A phenylalanine on a β-strand, followed in the chain by a lysine and a tyrosine, marked the binding site on the ribonuclease P protein component from Bacteroidota. Hydrophobic side chains and further lysines made up much of the surrounding surface. The binder was a 118-residue nanobody, numbered here sequentially rather than by an antibody scheme. All complexes were computer models, and the binding outcomes drawn from them were predictions, not measurements.

Target sequence: MADNSGSPDLLFAQTFSKDEKLTSKKAISLLFKEGKSFFKYPYKLIYSVTPAESQLPKVLISIPKKNFKKAVDRNKLKRQTREIYRKNKFLFGQEEEKFIPNHLGFIYVGKEKEDFSVLERSIIKLLKMFISKSKK

Starting nanobody: QVQLVESGGGLVQAGGSLRLSCAASGSITNPDLMGWYRQAPGKQRDFLAVILRDGQTDYADSVKGRFTISRDNAKNTAYLQMNSLKVEDTAVYYCAAFGILKGMGWYWGQGTQVTVSS

Computed backbone of the complex, before any changes:
Amino acid sequence: MADNSGSPDLLFAQTFSKDEKLTSKKAISLLFKEGKSFFKYPYKLIYSVTPAESQLPKVLISIPKKNFKKAVDRNKLKRQTREIYRKNKFLFGQEEEKFIPNHLGFIYVGKEKEDFSVLERSIIKLLKMFISKSKK
Amino acid sequence: QVQLVESGGGLVQAGGSLRLSCAASGSITNPDLMGWYRQAPGKQRDFLAVILRDGQTDYADSVKGRFTISRDNAKNTAYLQMNSLKVEDTAVYYCAAFGILKGMGWYWGQGTQVTVSS
């Protein structure tokens, strides 16, 4: 059982727990069907916002098998994507009023594995684009 | 079955322009993303431009200001207007579309040759 006794703001904890993973097939399908998106190569960010019932987004990371046949390559990209997200999700909490999506997806659309710095810049830009749009 | 058909390639003088078209048909209609990549001999396939259904775009730095992507959702077609072409733009240009059909990923056309002569 997870211990939540400290009650810190998990946006700043730089962790990525099971509760932050989007696993419901119905929710994933709805996210792709009706979610809004931003794009910054090599990622597409998809998101949905409903009246929040949780403190953290549930996150999907998708590396299409069609583009990357080797599991080792997909697993490396997933690890890098999670690392960048968990270190940067604090951006949702930087403003006095937090605007947090309930579902969030990072879809890798690059033809090849890009360098970590390219992945990092893309994800940070996408998070900032979301936050900027939600203020207006 | 998904089918992407590129057209508009050919030979053009440096400084000239070409407009590429890509029509999507089959089981993918009104794709979420349409885009263009290119591959020069001996090189990897490079990202050029993408356009989302809602009109958002992104470009590789190497083509910003010279290339413009657009789409006509009713015709399932994306366009790449290429201006101020350079010899370095010589490549096979591939259309791509992103769909959520039997698997998430890009679908690719067969490519169209663009040759820029000095």

In the starting model, the nanobody's CDR2 lay against target residues Ser37 to Tyr41, CDR1 reached Phe39 and Lys44, and CDR3 met Phe32, Lys66, Ile107 and Val109. Each mutant was built from and compared with the best design so far, called the reference.

The first mutant carried D58E in CDR2. Asp58 had rested on target Phe39, formed a salt bridge with Lys40 and hydrogen-bonded to the Tyr41 backbone. The change was predicted to be deleterious and was not kept. No reliable binding pose emerged. Since glutamate preserves the charge, its extra length was the likely problem.

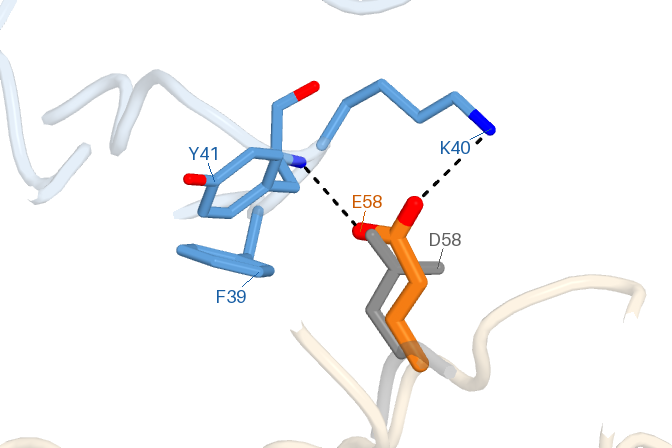
D58E beside target Phe39, Lys40 and Tyr41, with the old side chain in gray, the new one in orange and target residues in blue. The close-ups each come from a single predicted structure, whose polar contacts are dashed; the text counts only contacts that most of the models share.

D32N in CDR1 was combined with I100H in CDR3. Asp32 had formed a salt bridge with target Lys44, and Ile100 had lain against target Phe32. This mutant was predicted to bind far worse and was discarded. The model could not place it with confidence. Either the lost charge or the more polar side chain beside Phe32 could have been responsible.

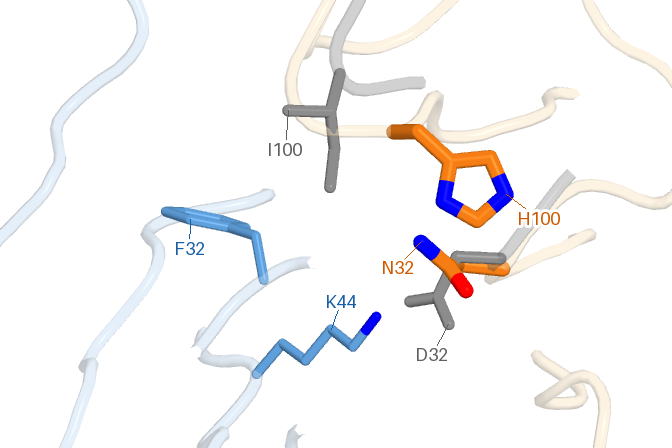
I100H and D32N with target Phe32 and Lys44.

W106Y replaced a CDR3 tryptophan that lay on target Val109 and hydrogen-bonded to its backbone. The change was predicted to be neutral, and the reference stood. Tyrosine retained the side-chain contact without the hydrogen bond, while binder Met104 traded target Ile107 for Pro64. An aromatic ring on Val109 appeared to be sufficient.

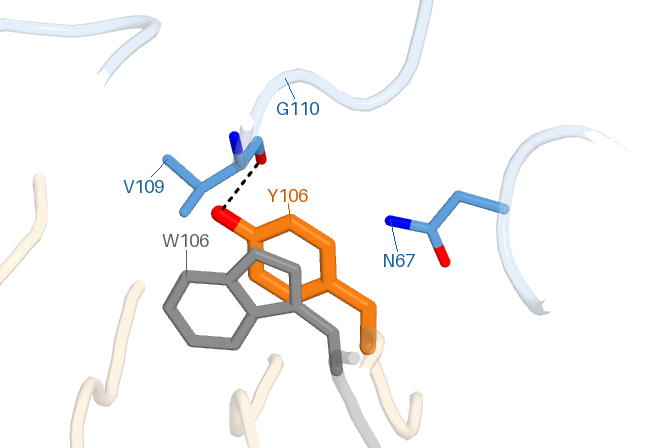
W106Y with target Asn67, Val109 and Gly110.

Another mutant joined D32A to L52Y in CDR2, altering the salt-bridge partner of target Lys44 and a leucine seated on target Phe39. By the model, it was much less likely to bind, and it was set aside. Its pose was uncertain. Alanine cannot pair with a lysine and tyrosine may have crowded Phe39, but the two effects could not be separated.

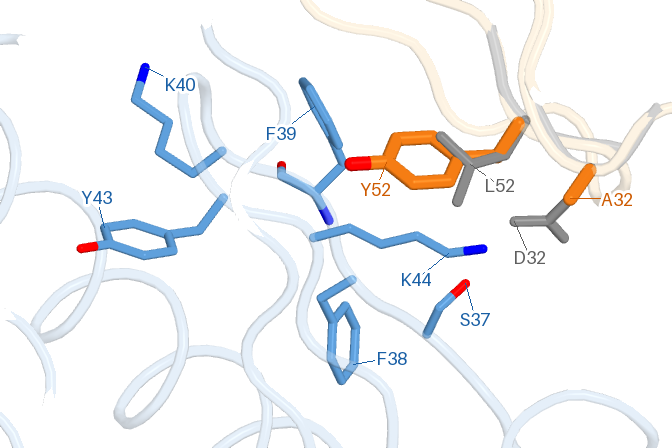
L52Y and D32A laid onto the reference pose, with target Ser37 to Lys40, Tyr43 and Lys44.

G103D changed a CDR3 glycine that had no persistent contact with the target. The mutant was predicted to bind far better and became the reference. Asp103 only grazed target Lys66, but binder Gln56 gained a hydrogen bond to the Phe39 backbone, and binder Phe98 and Met104 reached target Pro64, with Met104 leaving Ile107. So slight a direct contact hardly explained the gain. Negative charge may have suited the lysine-rich surface, or replacing glycine may have steadied the loop.

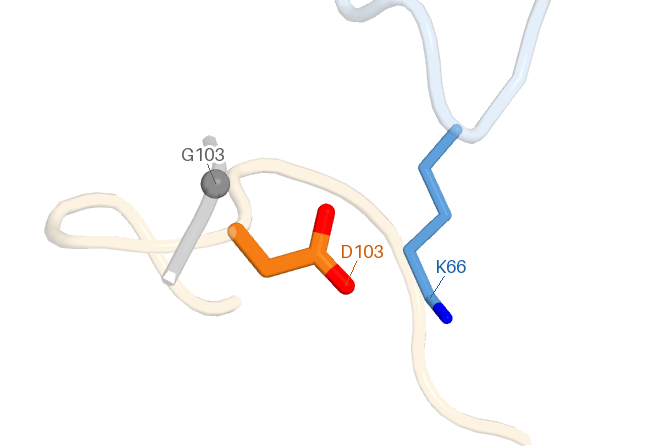
G103D with target Lys66.

L33V in CDR1 was tested with D58P. Leu33 had contacted target Phe39 and Lys44, while Asp58 had engaged Phe39, Lys40 and the Tyr41 backbone. The pair was predicted to be strongly deleterious and was dropped. No dependable pose was found. Proline offers neither a charge nor a side-chain hydrogen bond, and valine has less reach than leucine, so both may have contributed.

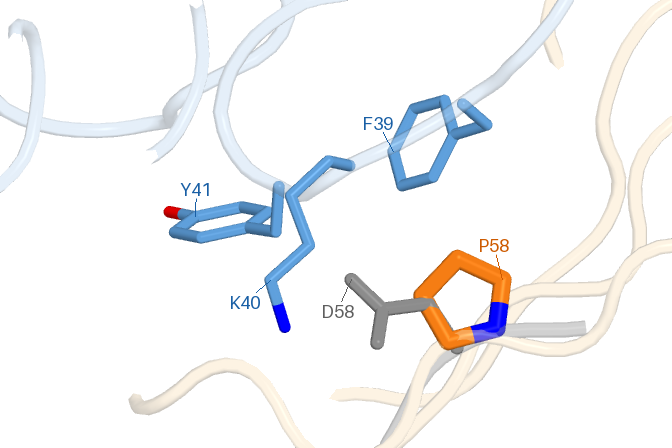
D58P laid onto the reference pose, with target Phe39, Lys40 and Tyr41.

F98Y added a hydroxyl to a CDR3 ring nestled against target Pro64, Ile107 and Val109. Binding was predicted to be much worse, so phenylalanine stayed. Tyr98 held only Val109, although binder Tyr107 gained a hydrogen bond to target Lys66. The polar hydroxyl was probably hard to accommodate on this hydrophobic patch.

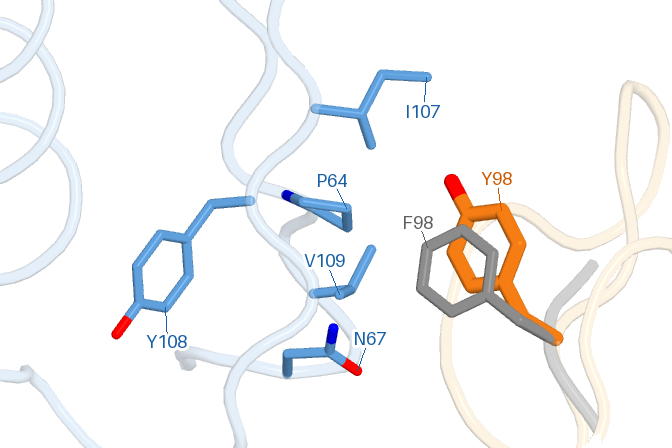
F98Y with target Pro64, Asn67, Ile107, Tyr108 and Val109.

L52A shortened the CDR2 leucine that leaned on target Phe39. The model rated this mutant far less likely to bind, and it was not retained. Alanine made no lasting contact with the target. Because the change was made alone, it suggested that hydrophobic bulk at this position was needed to cover Phe39.

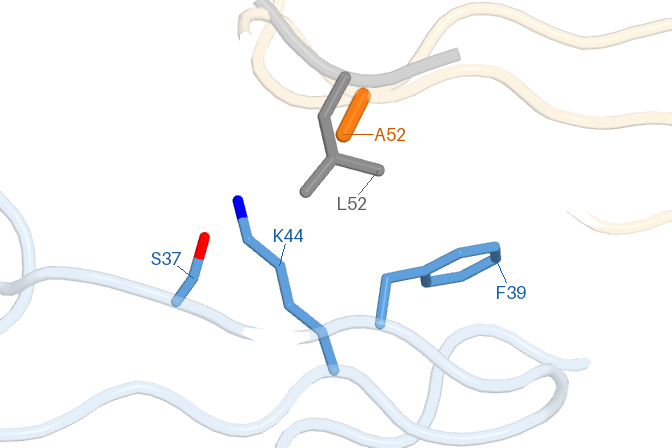
L52A with target Ser37, Phe39 and Lys44.

F98M and G105Q were introduced together in CDR3. Phe98 had contacted target Pro64, Ile107 and Val109, whereas Gly105 had only skirted Pro64, Lys66 and Asn67. The combination was predicted to be beneficial and became the reference. Met98 kept only Val109, and Gln105 settled against Lys66 as binder Tyr107 lost that contact. Neither change could be credited alone. Methionine gave up the same contacts as tyrosine had, hinting that tyrosine's polarity or rigid bulk had been the greater difficulty.

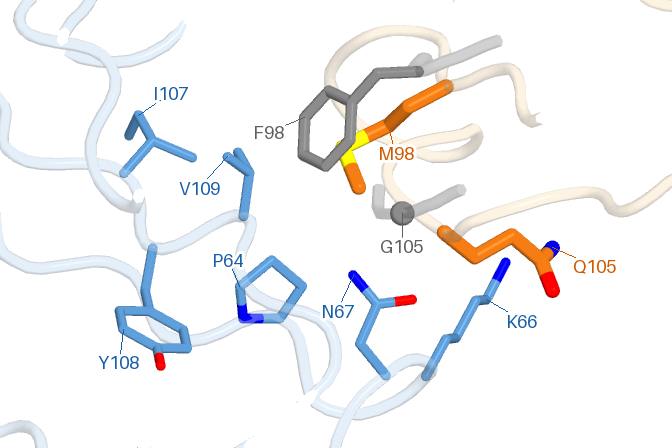
F98M and G105Q with target Pro64, Lys66, Asn67, Ile107, Tyr108 and Val109.

D58Q was paired with the reversion M98F. Asp58 had bound across target Phe39 to Tyr41, and Met98 had touched target Val109. The mutant was predicted to bind much worse and was abandoned. It yielded no trustworthy pose. Phenylalanine had been tolerated in earlier references, so suspicion fell mainly on the longer, uncharged Gln58.

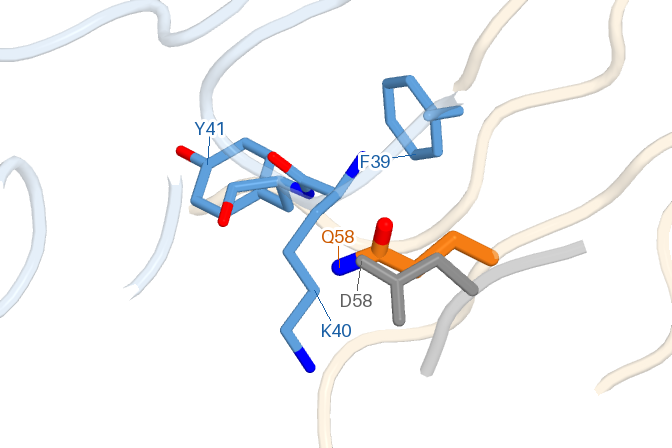
D58Q with target Phe39, Lys40 and Tyr41.

Q56N and D58Y both lay in CDR2. Gln56 had contacted target Phe38 and hydrogen-bonded to the backbone of Ser37 and Phe39, while Asp58 had engaged Phe39, Lys40 and Tyr41. Together they were predicted to be highly deleterious, and neither was kept. Asn56 lost touch with the target, Tyr58 retained only Phe39, and the pose shifted, taking binder Leu33 and Leu52 off Phe39. The original polar contacts had probably held CDR2 in register with the target strand.

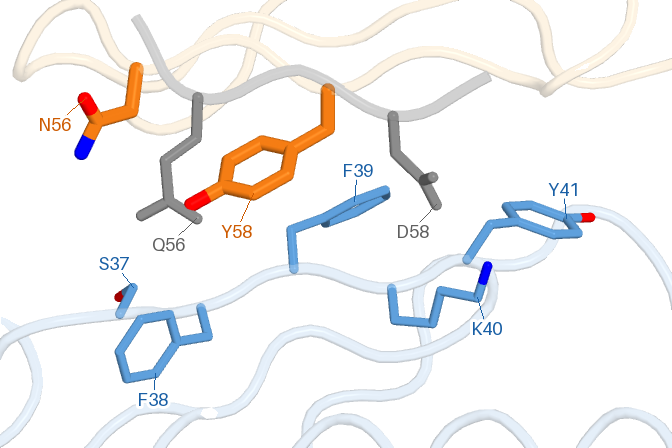
D58Y and Q56N with target Ser37, Phe38, Phe39, Lys40 and Tyr41.

I100Y and K102D altered CDR3 residues that, in this reference, merely brushed target Phe32 and Lys66, respectively. The mutant was predicted to bind better and was carried forward. Tyr100 lay against Phe32 and hydrogen-bonded to its backbone, the Asp102 backbone bonded to Lys66, and binder framework Tyr37 gained a hydrogen bond to target Tyr41. Both the added ring and the charge reversal near a lysine were plausible contributors.

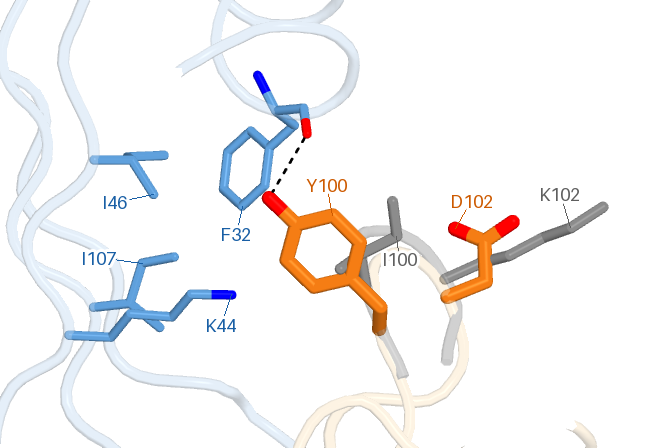
I100Y and K102D with target Phe32, Lys44, Ile46 and Ile107.

L52N and D54E were combined in CDR2, where Leu52 had covered target Phe39 and Asp54 had lightly touched Ser37. By the model, the mutant was far less likely to bind, and the reference was unchanged. Asn52 only grazed Ser37, and Glu54 made no stable contact. Hydrogen bonds from binder Gln56 to target Ser37 and from binder Tyr37 to target Tyr41 disappeared. As with L52A, uncovering Phe39 was a likely cause, though D54E may have shared in it.

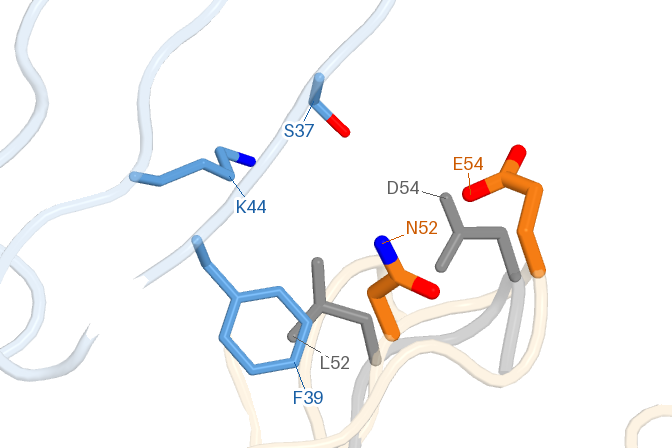
L52N and D54E with target Ser37, Phe39 and Lys44.

D58E was then made in the current reference, where Asp58 still engaged target Phe39, Lys40 and the Tyr41 backbone. It was predicted to be strongly deleterious and was not adopted. Glu58 preserved the Phe39 contact and the Lys40 salt bridge but lacked the Tyr41 hydrogen bond, and binder Gln56 lost its bond to the Phe39 backbone. Charge alone therefore seemed insufficient, with aspartate's shorter reach allowing the backbone bonds to form.

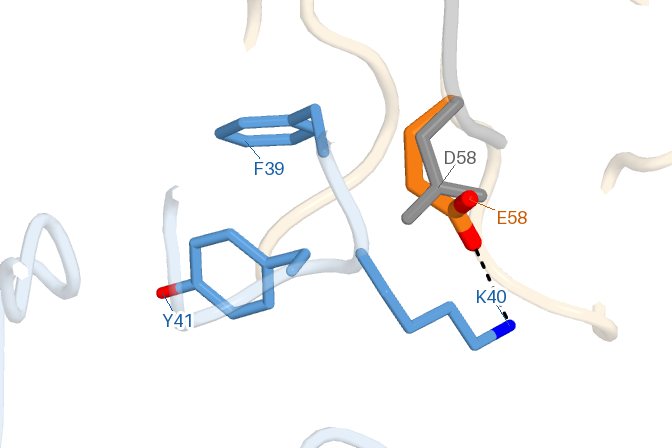
D58E with target Phe39, Lys40 and Tyr41.

Y100K replaced the CDR3 tyrosine that lay on target Phe32 and bonded to its backbone. The mutant was predicted to bind far worse, so tyrosine remained. Lys100 found no consistent partner, and other contacts rearranged, with loss of the salt bridge between binder Asp32 and target Lys44. Removing the ring and adding positive charge near a basic surface probably both hurt.

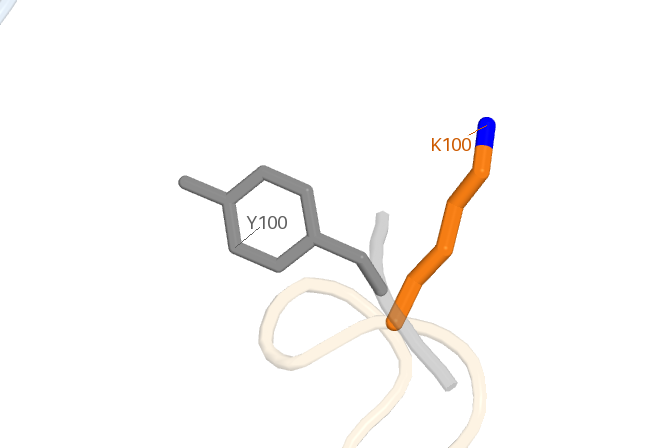
Y100K, with the previous binder laid onto the mutant's pose.

Y100L was tested with Q105R, changing the CDR3 residues that contacted target Phe32 and Lys66, respectively. The pair was predicted to be deleterious and was not kept. Leu100 did not hold Phe32, and Arg105 stayed against Lys66, bringing like charges together. The hydrogen bond from binder Tyr37 to target Tyr41 was also lost. Either the missing ring or charge repulsion could have accounted for the decline.

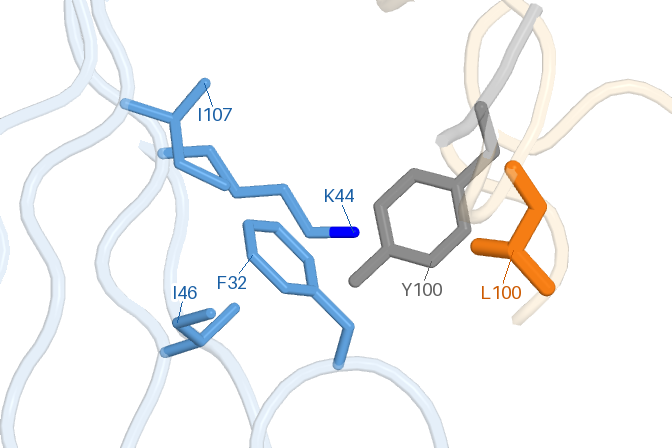
Y100L with target Phe32, Lys44, Ile46 and Ile107.

Y59R in CDR2 accompanied L101F in CDR3. Tyr59 had made only glancing contact with target Lys40, and Leu101 had rested on target Phe32. The changes were predicted to be neutral, and the reference stood. Arg59 had no regular contact, Phe101 spread across target Ser29, Phe32 and Lys33, and the bond from the binder Asp102 backbone to target Lys66 was lost. The wider contact brought no net gain, perhaps because the effects offset one another.

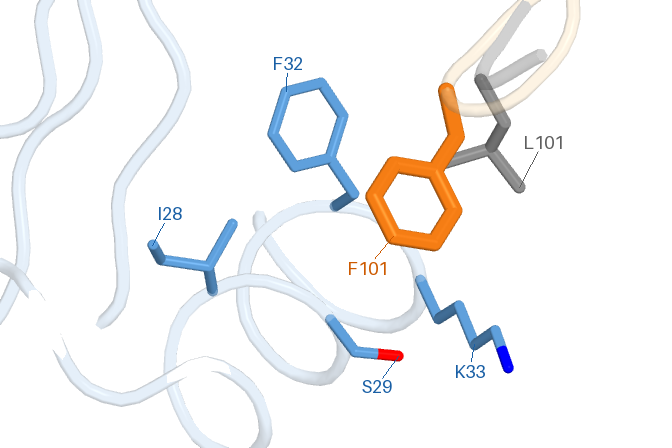
L101F with target Ile28, Ser29, Phe32 and Lys33.

The best design overall carried F98M, I100Y, K102D, G103D and G105Q, all in CDR3. It was predicted to bind far better than the starting nanobody, and its interface was modeled with confidence.

Final nanobody: QVQLVESGGGLVQAGGSLRLSCAASGSITNPDLMGWYRQAPGKQRDFLAVILRDGQTDYADSVKGRFTISRDNAKNTAYLQMNSLKVEDTAVYYCAAMGYLDDMQWYWGQGTQVTVSS

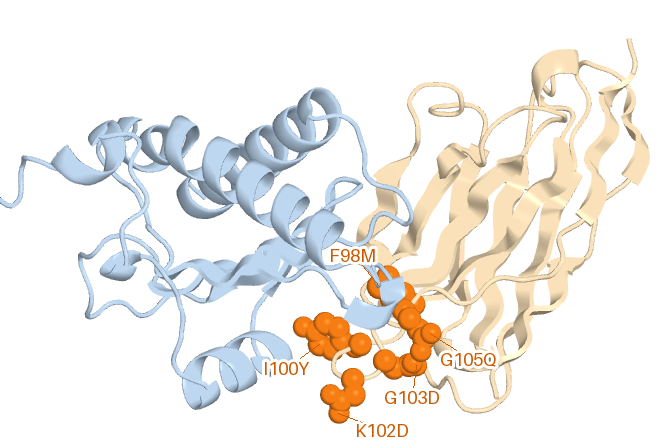
The final complex, with the target in pale blue, the binder in pale orange and side chains that differ from the start as orange spheres.

The predictions favored a binder that covered target Phe39 with hydrophobic side chains, notably Leu52, and hydrogen-bonded to the neighboring target backbone. At binder position 58 they favored aspartate, which could both pair with target Lys40 and reach the Tyr41 backbone. Binder Gln56 and Asp32 also appeared worth preserving, although neither was changed alone.

In CDR3, the models favored tyrosine at position 100 against target Phe32, nonpolar methionine or phenylalanine at 98, and an aromatic ring at 106 on target Val109. Near target Lys66, they favored acidic or neutral polar residues, with the clearest evidence for Asp103. They argued against a small or polar residue at 52, replacement of Asp58 even by glutamate, a hydroxyl on the ring at 98, and added positive charge in CDR3 facing this lysine-rich surface.